# Minibinder design against an Endogonaceae acyl-CoA N-acyltransferase

Target sequence: MSTASETSDSSVLDFPSADSTFFKANTYHITPDVCLTPFLNTDVLALVHIHATSPNIERFTNNTQNPYTVTDAVEFLLRAQRDLIHEPTGTCLKFAIRDSRTMKLVGLLGVFRSWKYGPGDERWWSLGYALAEAWTRRGIVTACVRCVMEQVGRKLGARWWECQAMVGNLASRKVLEKCGFVLVEEVEGGMEKRVRGPDGKIRVERIDAWFFEKKE

Starting binder: MEVVIIQEFAPASISPREVEEKIEEQLEQAREYGVDDIEVEVRRVLRRDEGELVPVIRIIYRFTVPR

Computed backbone of the complex, before any changes:
């Protein structure tokens, strides 16, 4: 081990393989054409592709830069890998939305602890999602969110959900309302968005946000 | 930044031709997004799965991206 080994530039994507017990136990069939699975190491380029072909993803997500690069995709997947498993239950928290026929990544959905309510009550959870433009307007995200709240939420002991969307993201608002969420607040500057400037540096901007809750 | 991607298959689940097809798919997509210098290695190894050693075909992709 060298004195600089912890600061090495090497990064290893090491998600469980598609034939693993973990992958199979955390695959959810949504429609004949769509499933949710954990991420795979080979999702890097598909992730770049959906961002390159879907400007709505950059516009309405808080951790997506324009242009979206291979480096951005690798960094996203490394973070998803770090946060993949809810340690108390062994449950997967980070999912690819896939075309079931090709297994190609066409979207993503993450589950995480509510940081508004979660410190006081571990039954509060949150989720976020994005879907490739070509796959939108088919009820896919609504079906995925319902499945995750029911199937994954049950494994986690989740009872209540909160979600955020940028003001103006009408598609996401419709999805959340169809899933039983109620808009509870609009907050000026309520979300942080990481934005790449012309100099290549990442800056944080404040974006107006809608906050939703589902208390059933 | 050096990136390492590992893809694994059970030997019974994939033929040698299918391995080549998986590699070509990745290389073509990589070229589309400007990743041209990917080293690819295919190994047959034993992986420990839940206390057992099982054979796998392991494809290793190595490439560099800017920070």
């Amino acid at each position: 081990m060298s004195t600089a080994s912890e600061t090495s530039d090497s990064s290893v994507l090491d998600f469980p393989s598609a034939d693993s017990t973990f992958f199979k136990a955390n695959t959810y069939h949504i429609t004949p054409d769509v499933c949710l699975t954990p991420f795979l190491n080979t999702d890097v380029l598909a992730l770049v592709h959906i961002h390159a072909t879907s400007p709505n993803i950059e516009r309405f997500t808080n951790n997506t830069q324009n242009p979206y690069t291979v480096t951005d995709a690798v960094e996203f997947l490394l973070r998803a890998q770090r946060d993949l498993i809810h340690e108390p239950t062994g449950t997967c928290l980070k999912f690819a939305i896939r075309d079931s026929r090709t297994m190609k990544l066409v979207g993503l959905l993450g589950v995480f602890r509510s940081w508004k309510y979660g410190p006081g009550d571990e039954r509060w959870w949150s989720l976020g999602y994005a879907l490739a433009e070509a796959w939108t307007r088919r009820g896919i995200v609504t079906a995925c969110v319902r499945c995750v709240m029911e199937q994954v939420g049950r494994k986690l002991g989740a009872r209540w959900w909160e979600c955020q969307a940028m003001v103006g993201n009408l598609a996401s608002r419709k999805v959340l309302e169809k899933c039983g969420f109620v808009l509870v607040e609009e907050v000026e500057g309520g979300m942080e968005k990481r934005v790449r400037g012309p100099d290549g540096k990442i800056r944080v901007e404040r974006i107006d946000a809608w906050f939703f809750e589902k208390k059933e | 930044m050096e990136v390492v991607i590992i893809q694994e298959f059970a030997p019974a689940s994939i033929s040698p031709r299918e391995v080549e097809e998986k590699i070509e798919e990745q290389l073509e997509q990589a070229r589309e997004y400007g990743v041209d210098d990917i080293e690819v290695e295919v190994r047959r190894v034993l992986r420990r799965d839940e206390g057992e050693l099982v054979p796998v075909i392991r494809i290793i992709y190595r490439f560099t991206v800017p920070r």

All structures and effects here come from computational prediction, and real binding may differ.

## Outlying positions and the first strand

Step 1 is p.Glu52Arg, which on a quick pass seems binding-neutral in the model. Neither side chain at this third-strand position holds a steady target contact, though binder Glu2 loses its hydrogen bond to target Ser10. The starting design remains the baseline.

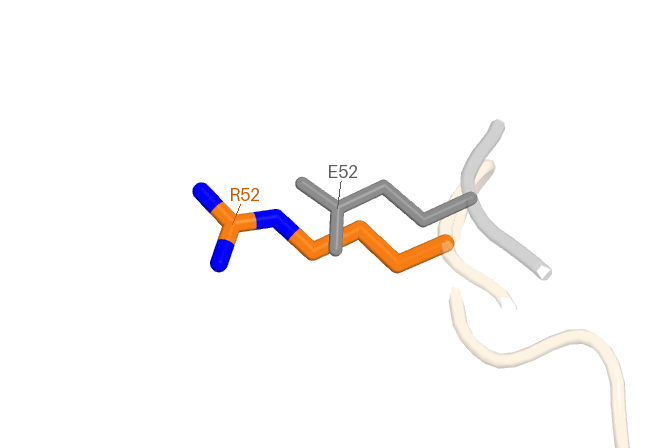
The p.Glu52Arg site, with the old side chain gray and the new one orange; target residues, blue in close-ups, are too distant to appear. Here and below, any dashes link polar atoms that lie close in one sampled model; the description keeps to bonds found in a majority of the models.

In step 2, adding p.Glu18Gln should leave predicted binding about the same. This helix position has no lasting target contact with or without its charge, and the baseline stays.

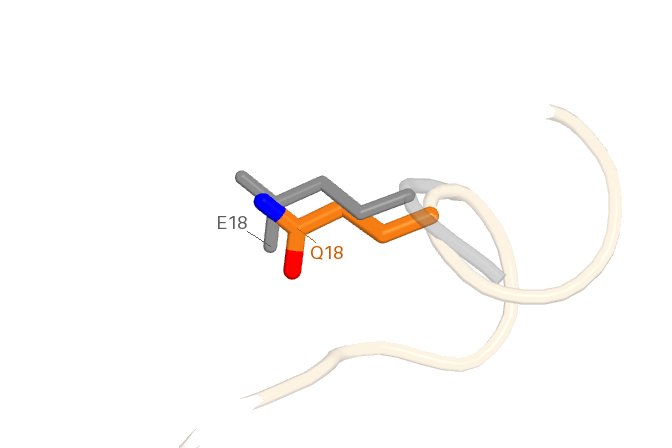
The p.Glu18Gln site, with no target residue close enough to draw.

If p.Glu2Arg is engineered in at step 3, the target is expected to find an essentially unchanged partner. This first-strand residue trades a hydrogen bond to target Ser10 for packing, while keeping its backbone bond to target Ser11. The mutation is not kept.

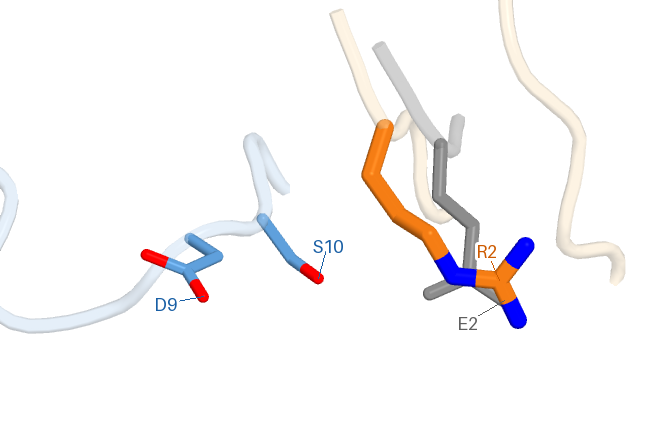
The p.Glu2Arg site beside target Asp9 and Ser10.

## The helix face

Step 4, p.Gln29Leu, seems to help predicted binding greatly. Gln29 in the binder's helix rests against target Leu45, while leucine reaches both Leu45 and His49. Binder Gln26 also gains a hydrogen bond to the backbone of target Thr42. A nonpolar side chain probably suits this patch because it covers Leu45 without burying a polar amide. This becomes the baseline.

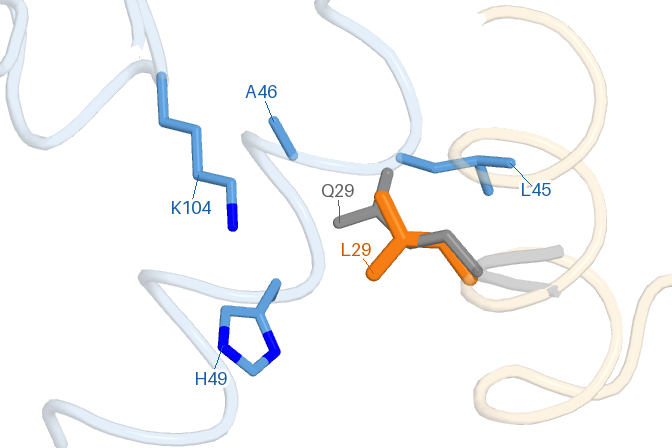
The p.Gln29Leu site with target Leu45, Ala46, His49 and Lys104.

Adding p.Tyr33Gln in step 5 should make predicted binding tighter. One helical turn along, tyrosine lies against target Val48, His49 and Ala52 and hydrogen-bonds to His49, whereas glutamine touches only Val48. Binder Leu29 now reaches target Ala46, and binder Met1 reaches target Thr71 and Val74, although some contacts elsewhere disappear. Removing the bulky ring may let the binder settle differently. The mutation is carried forward.

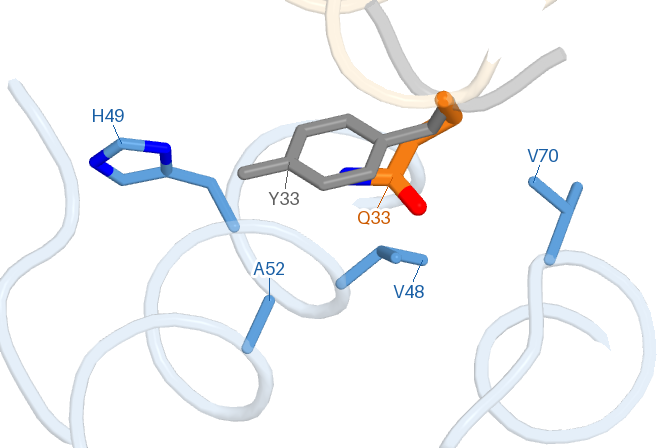
The p.Tyr33Gln site with target Val48, His49, Ala52 and Val70.

## The first strand and surrounding positions

If step 6 introduces p.Phe9Lys, p.Glu25Arg and p.Arg67Ile together, the target is predicted to find a far looser partner. Lys9 on the first strand forms a salt bridge with target Asp14 and contacts target Phe15 and Ser17. However, helix position 25 leaves target Lys104, and the binder's tail loses its salt bridge to target Asp9. The pose shifts, pulling binder Met1 and Val3 off target Val74. No single mutation can be blamed, and all are dropped.

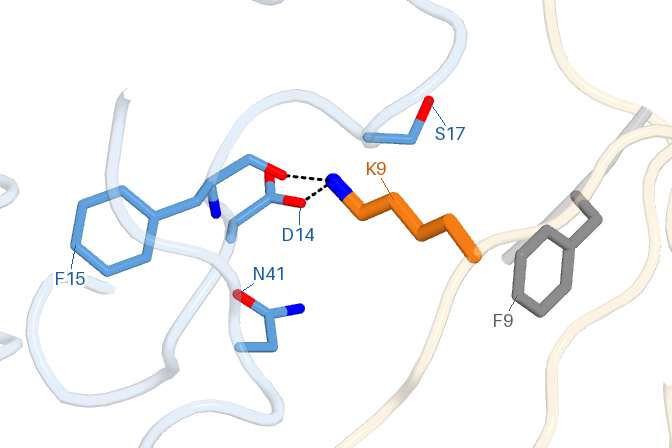
The p.Phe9Lys site with target Asp14, Phe15, Ser17 and Asn41, the old binder overlaid on the new pose.

A quick pass on p.Glu8Asp, step 7, predicts little change in binding. Binder Glu8 grazes target Ser17, while aspartate meets target Thr42 in a shifted pose. New contacts between binder Ile5 and target Ser10 through Val12 may offset those lost by binder Met1 and Val3. The baseline stands.

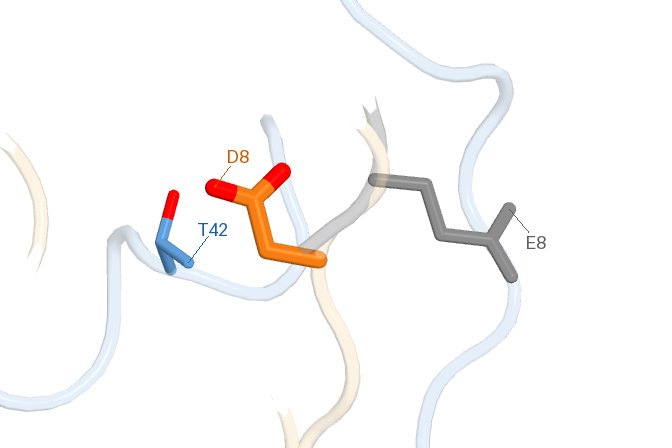
The p.Glu8Asp site with target Thr42, the old binder overlaid on the new pose.

Adding p.Ile14Val, p.Val35Ile and p.Ile57Val in step 8 should tighten modelled binding. Loop position 14 and strand position 57 make no steady target contact before or after. The longer Ile35, in a loop following the helix, just reaches target Leu45 and Val70. That may extend the nonpolar interface, but the gain belongs to the set, which joins the baseline.

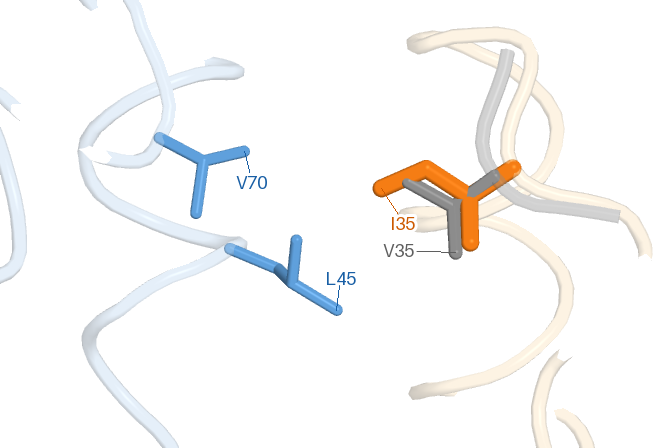
The p.Val35Ile site with target Leu45 and Val70.

With p.Glu2Asp, p.Ile6Val, p.Glu8Gln and p.Ile35Val built in at step 9, the target is expected to find a looser partner. On the first strand, Asp2 loses touch with the target, Val6 packs against target Asn41 in place of a backbone hydrogen bond, and Gln8 meets target Thr42. Binder Val35 does contact target Leu45 and Val70, but the pose moves and binder Ile5 leaves target Asn41 and Thr42. The displaced strand may explain the loss. The set is discarded.

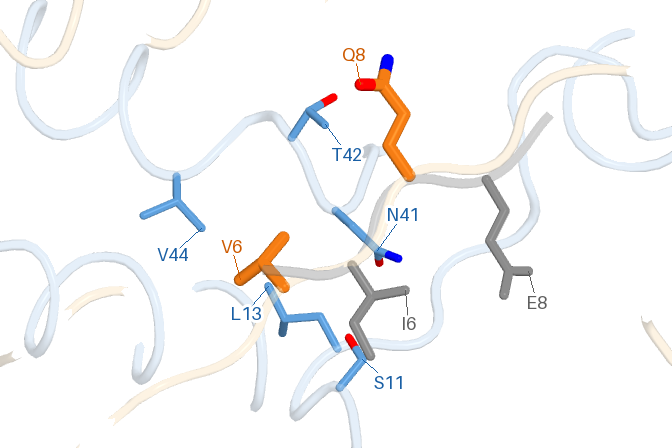
The p.Ile6Val and p.Glu8Gln sites with target Ser11, Leu13, Asn41, Thr42 and Val44, the old binder overlaid on the new pose.

Step 10 retries p.Glu8Asp on the current baseline, and it seems binding-neutral in the prediction. Glutamate brushes target Ser17 and Asp19, and the shorter aspartate only Ser17. These marginal contacts apparently matter little, and the baseline is unchanged.

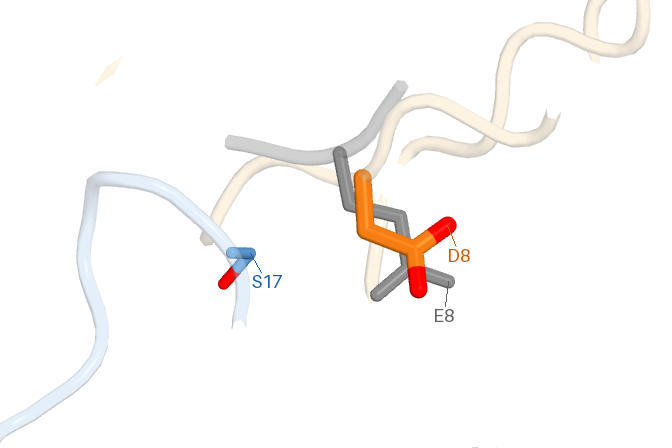
The p.Glu8Asp site near target Ser17.

## Loops facing target Ser17 to Thr21

Adding p.Glu50Ser in step 11 should make predicted binding much weaker. Glu50, in a binder loop, only skims target Thr21, yet the serine variant cannot be placed on the target with confidence. So faint a contact does not explain the result. The mutation is rejected.

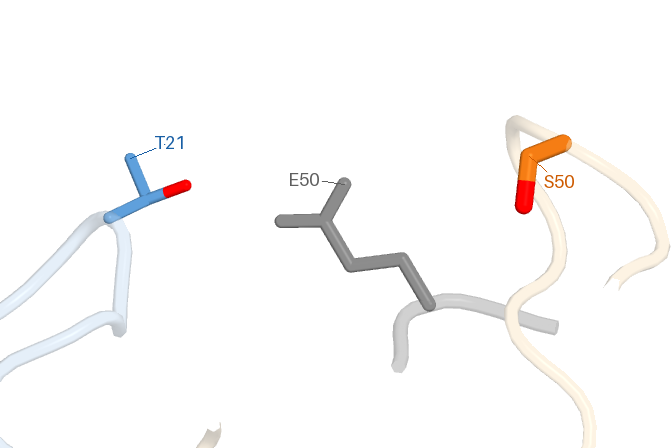
The p.Glu50Ser variant overlaid on the earlier pose, near target Thr21.

If step 12 combines p.Glu8Asp, p.Lys22Ala, p.Val45Ala and p.Glu50Ala, the target is predicted to find a tighter partner. Binder positions 8 and 50 keep their faint contacts, while helix position 22 and strand position 45 still have no steady ones. The changes come elsewhere: binder Asp49 engages target Ser20 and Thr21, and binder Ala10 packs against target Asp19. Binder Arg47 loses its salt bridge to Asp19, and binder Gln26 its bond to target Thr42.

The smaller side chains may let this region seat differently, though none can be credited alone. Position 50 evidently does not need glutamate in this combination. The set becomes the baseline.

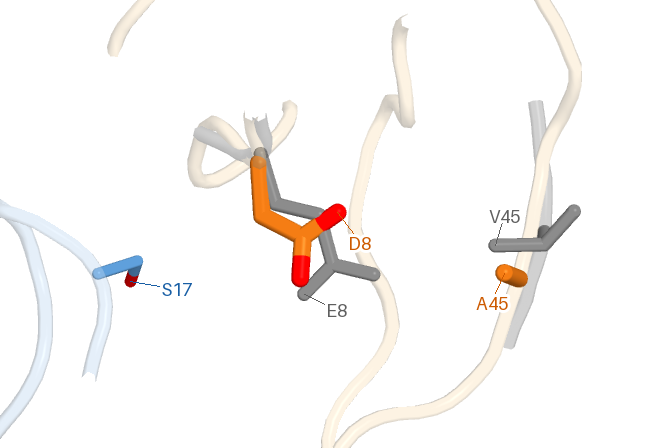
The p.Glu8Asp and p.Val45Ala sites, with target Ser17.

On a quick pass, step 13's p.Ser13Asn seems neutral for computed binding. Both small polar residues sit in a binder loop at the fringe of target Asp19. Binder Leu29 slips off target Ala46 at no evident cost, and the baseline stays.

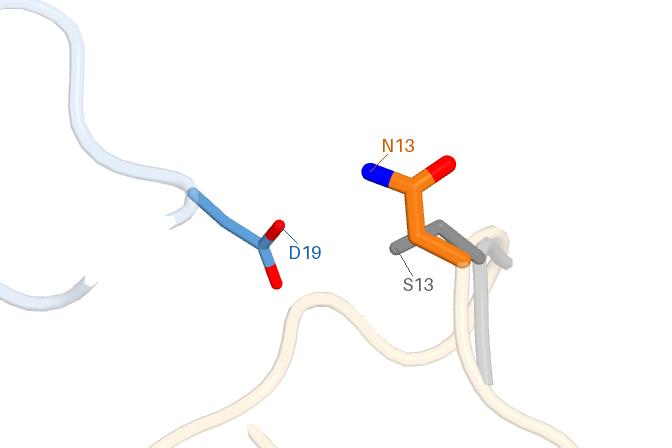
The p.Ser13Asn site near target Asp19.

## The sheet and its neighbors

Adding p.Met1Leu, p.Val4Leu, p.Asp8His and p.Phe63Ile in step 14 should weaken predicted binding. Leu1 gives up methionine's packing against target Thr71 and Val74. On the third strand, Ile63 keeps target Val70 but loses Leu45, which the phenyl ring reaches. As the pose shifts, binder Leu4 drifts toward target Val70, His8 meets target Thr42, and binder Ile5 leaves target Asn41 and Thr42. Lost nonpolar packing is a plausible cause, and the set is dropped.

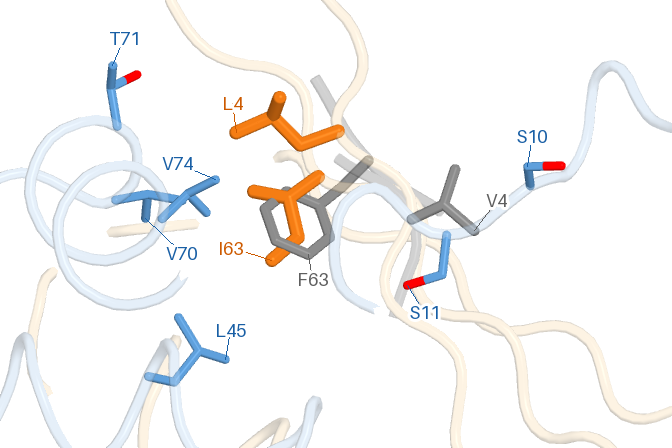
The p.Phe63Ile and p.Val4Leu sites with target Ser10, Ser11, Leu45, Val70, Thr71 and Val74.

If p.Glu2Gln goes in at step 15, the target is expected to find much the same partner. The binder's backbone hydrogen bond to target Ser11 disappears, suggesting that it contributes little. The baseline keeps Glu2.

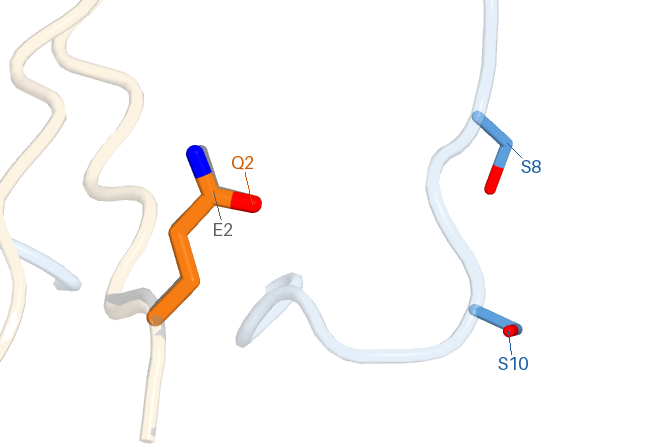
The p.Glu2Gln site with target Ser8 and Ser10.

Step 16 groups p.Asp8Asn, p.Ala10Gln, p.Gln33Asn and p.Phe63Met, which seem to hurt predicted binding badly. In the baseline, binder Asp8 and Ala10 lie by target Asp19, Gln33 meets target Val48, and Phe63 spans target Leu45 and Val70. The variant has no reliable placement, so its contacts cannot be read and no culprit can be named. Nothing is carried forward.

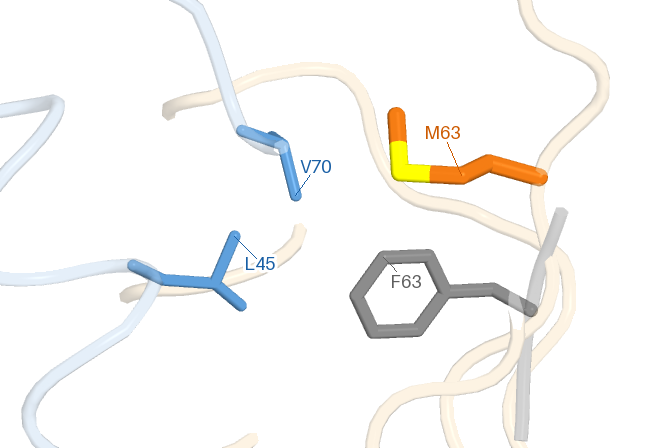
The p.Phe63Met site with target Leu45 and Val70, the variant overlaid on the earlier pose.

Adding p.Asp49Phe in step 17 should make modelled binding weaker. Asp49, on the binder's second strand, packs against target Ser20 and Thr21 and hydrogen-bonds to Thr21, including its backbone. Phenylalanine holds no steady contact, and binder Ala10 also loses its packing against target Asp19. The ring cannot replace the carboxylate's hydrogen bonds, which likely explains the decline. Asp49 stays.

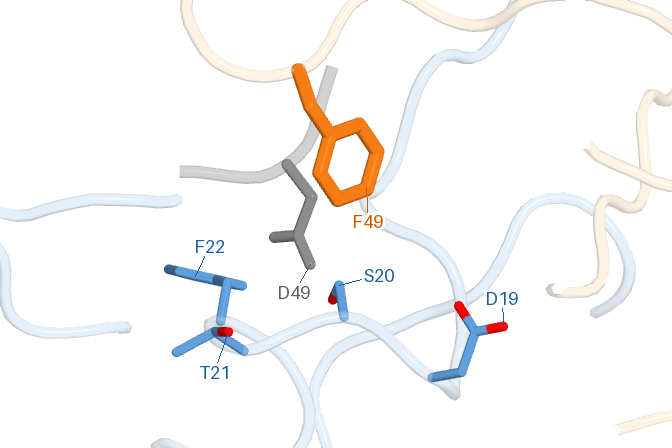
The p.Asp49Phe site with target Asp19, Ser20, Thr21 and Phe22.

## The helix beside target Leu45

If p.Ala30Pro is engineered in at step 18, the target is predicted to find a much looser partner. Proline packs against target Leu45, which alanine only grazes, but binder Leu29 loses target Ala46 and His49, and binder Glu32 loses its hydrogen bond to His49. Lacking a backbone NH, proline probably distorts the helix that presents them. The mutation is rejected.

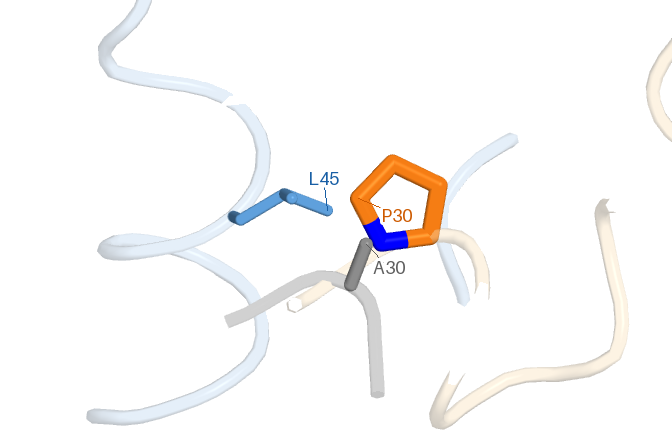
The p.Ala30Pro site against target Leu45.

## What the predictions favor

The best design is the baseline from step 12, with a confidently modelled interface and far better predicted binding than the start.

Final binder: MEVVIIQDFAPASVSPREVEEAIEEQLELAREQGIDDIEVEVRRALRRDAGELVPVVRIIYRFTVPR

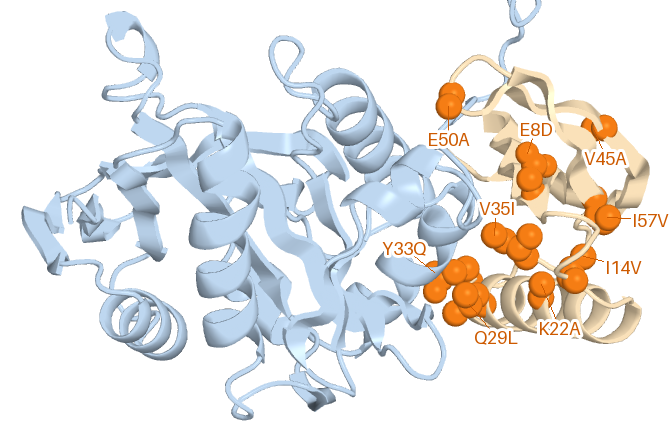
The final complex, with the target pale blue, the binder pale orange and side chains changed from the start as orange spheres.

The predictions favor nonpolar cover over target Leu45, Val70 and Val74. Leucine at binder position 29 has the clearest support, and glutamine is preferred to tyrosine at 33. Binder Met1, Val3, Ile35, Phe63 and Val65 extend this surface, although their individual contributions are not isolated. Binder Ile5 and the Ile6 backbone hold the patch around target Asn41.

Polar contacts border this packing. Target Thr21 favors a hydrogen-bonding partner such as binder Asp49, while binder Glu32 bonds to target His49 and binder Arg47 to target Ser17. Binder positions 2, 13, 18 and 52 tolerate the single polar swaps tried.

The models argue against proline at binder position 30, phenylalanine at 49, serine at 50, and combinations that displace the first strand while giving up established packing or salt bridges.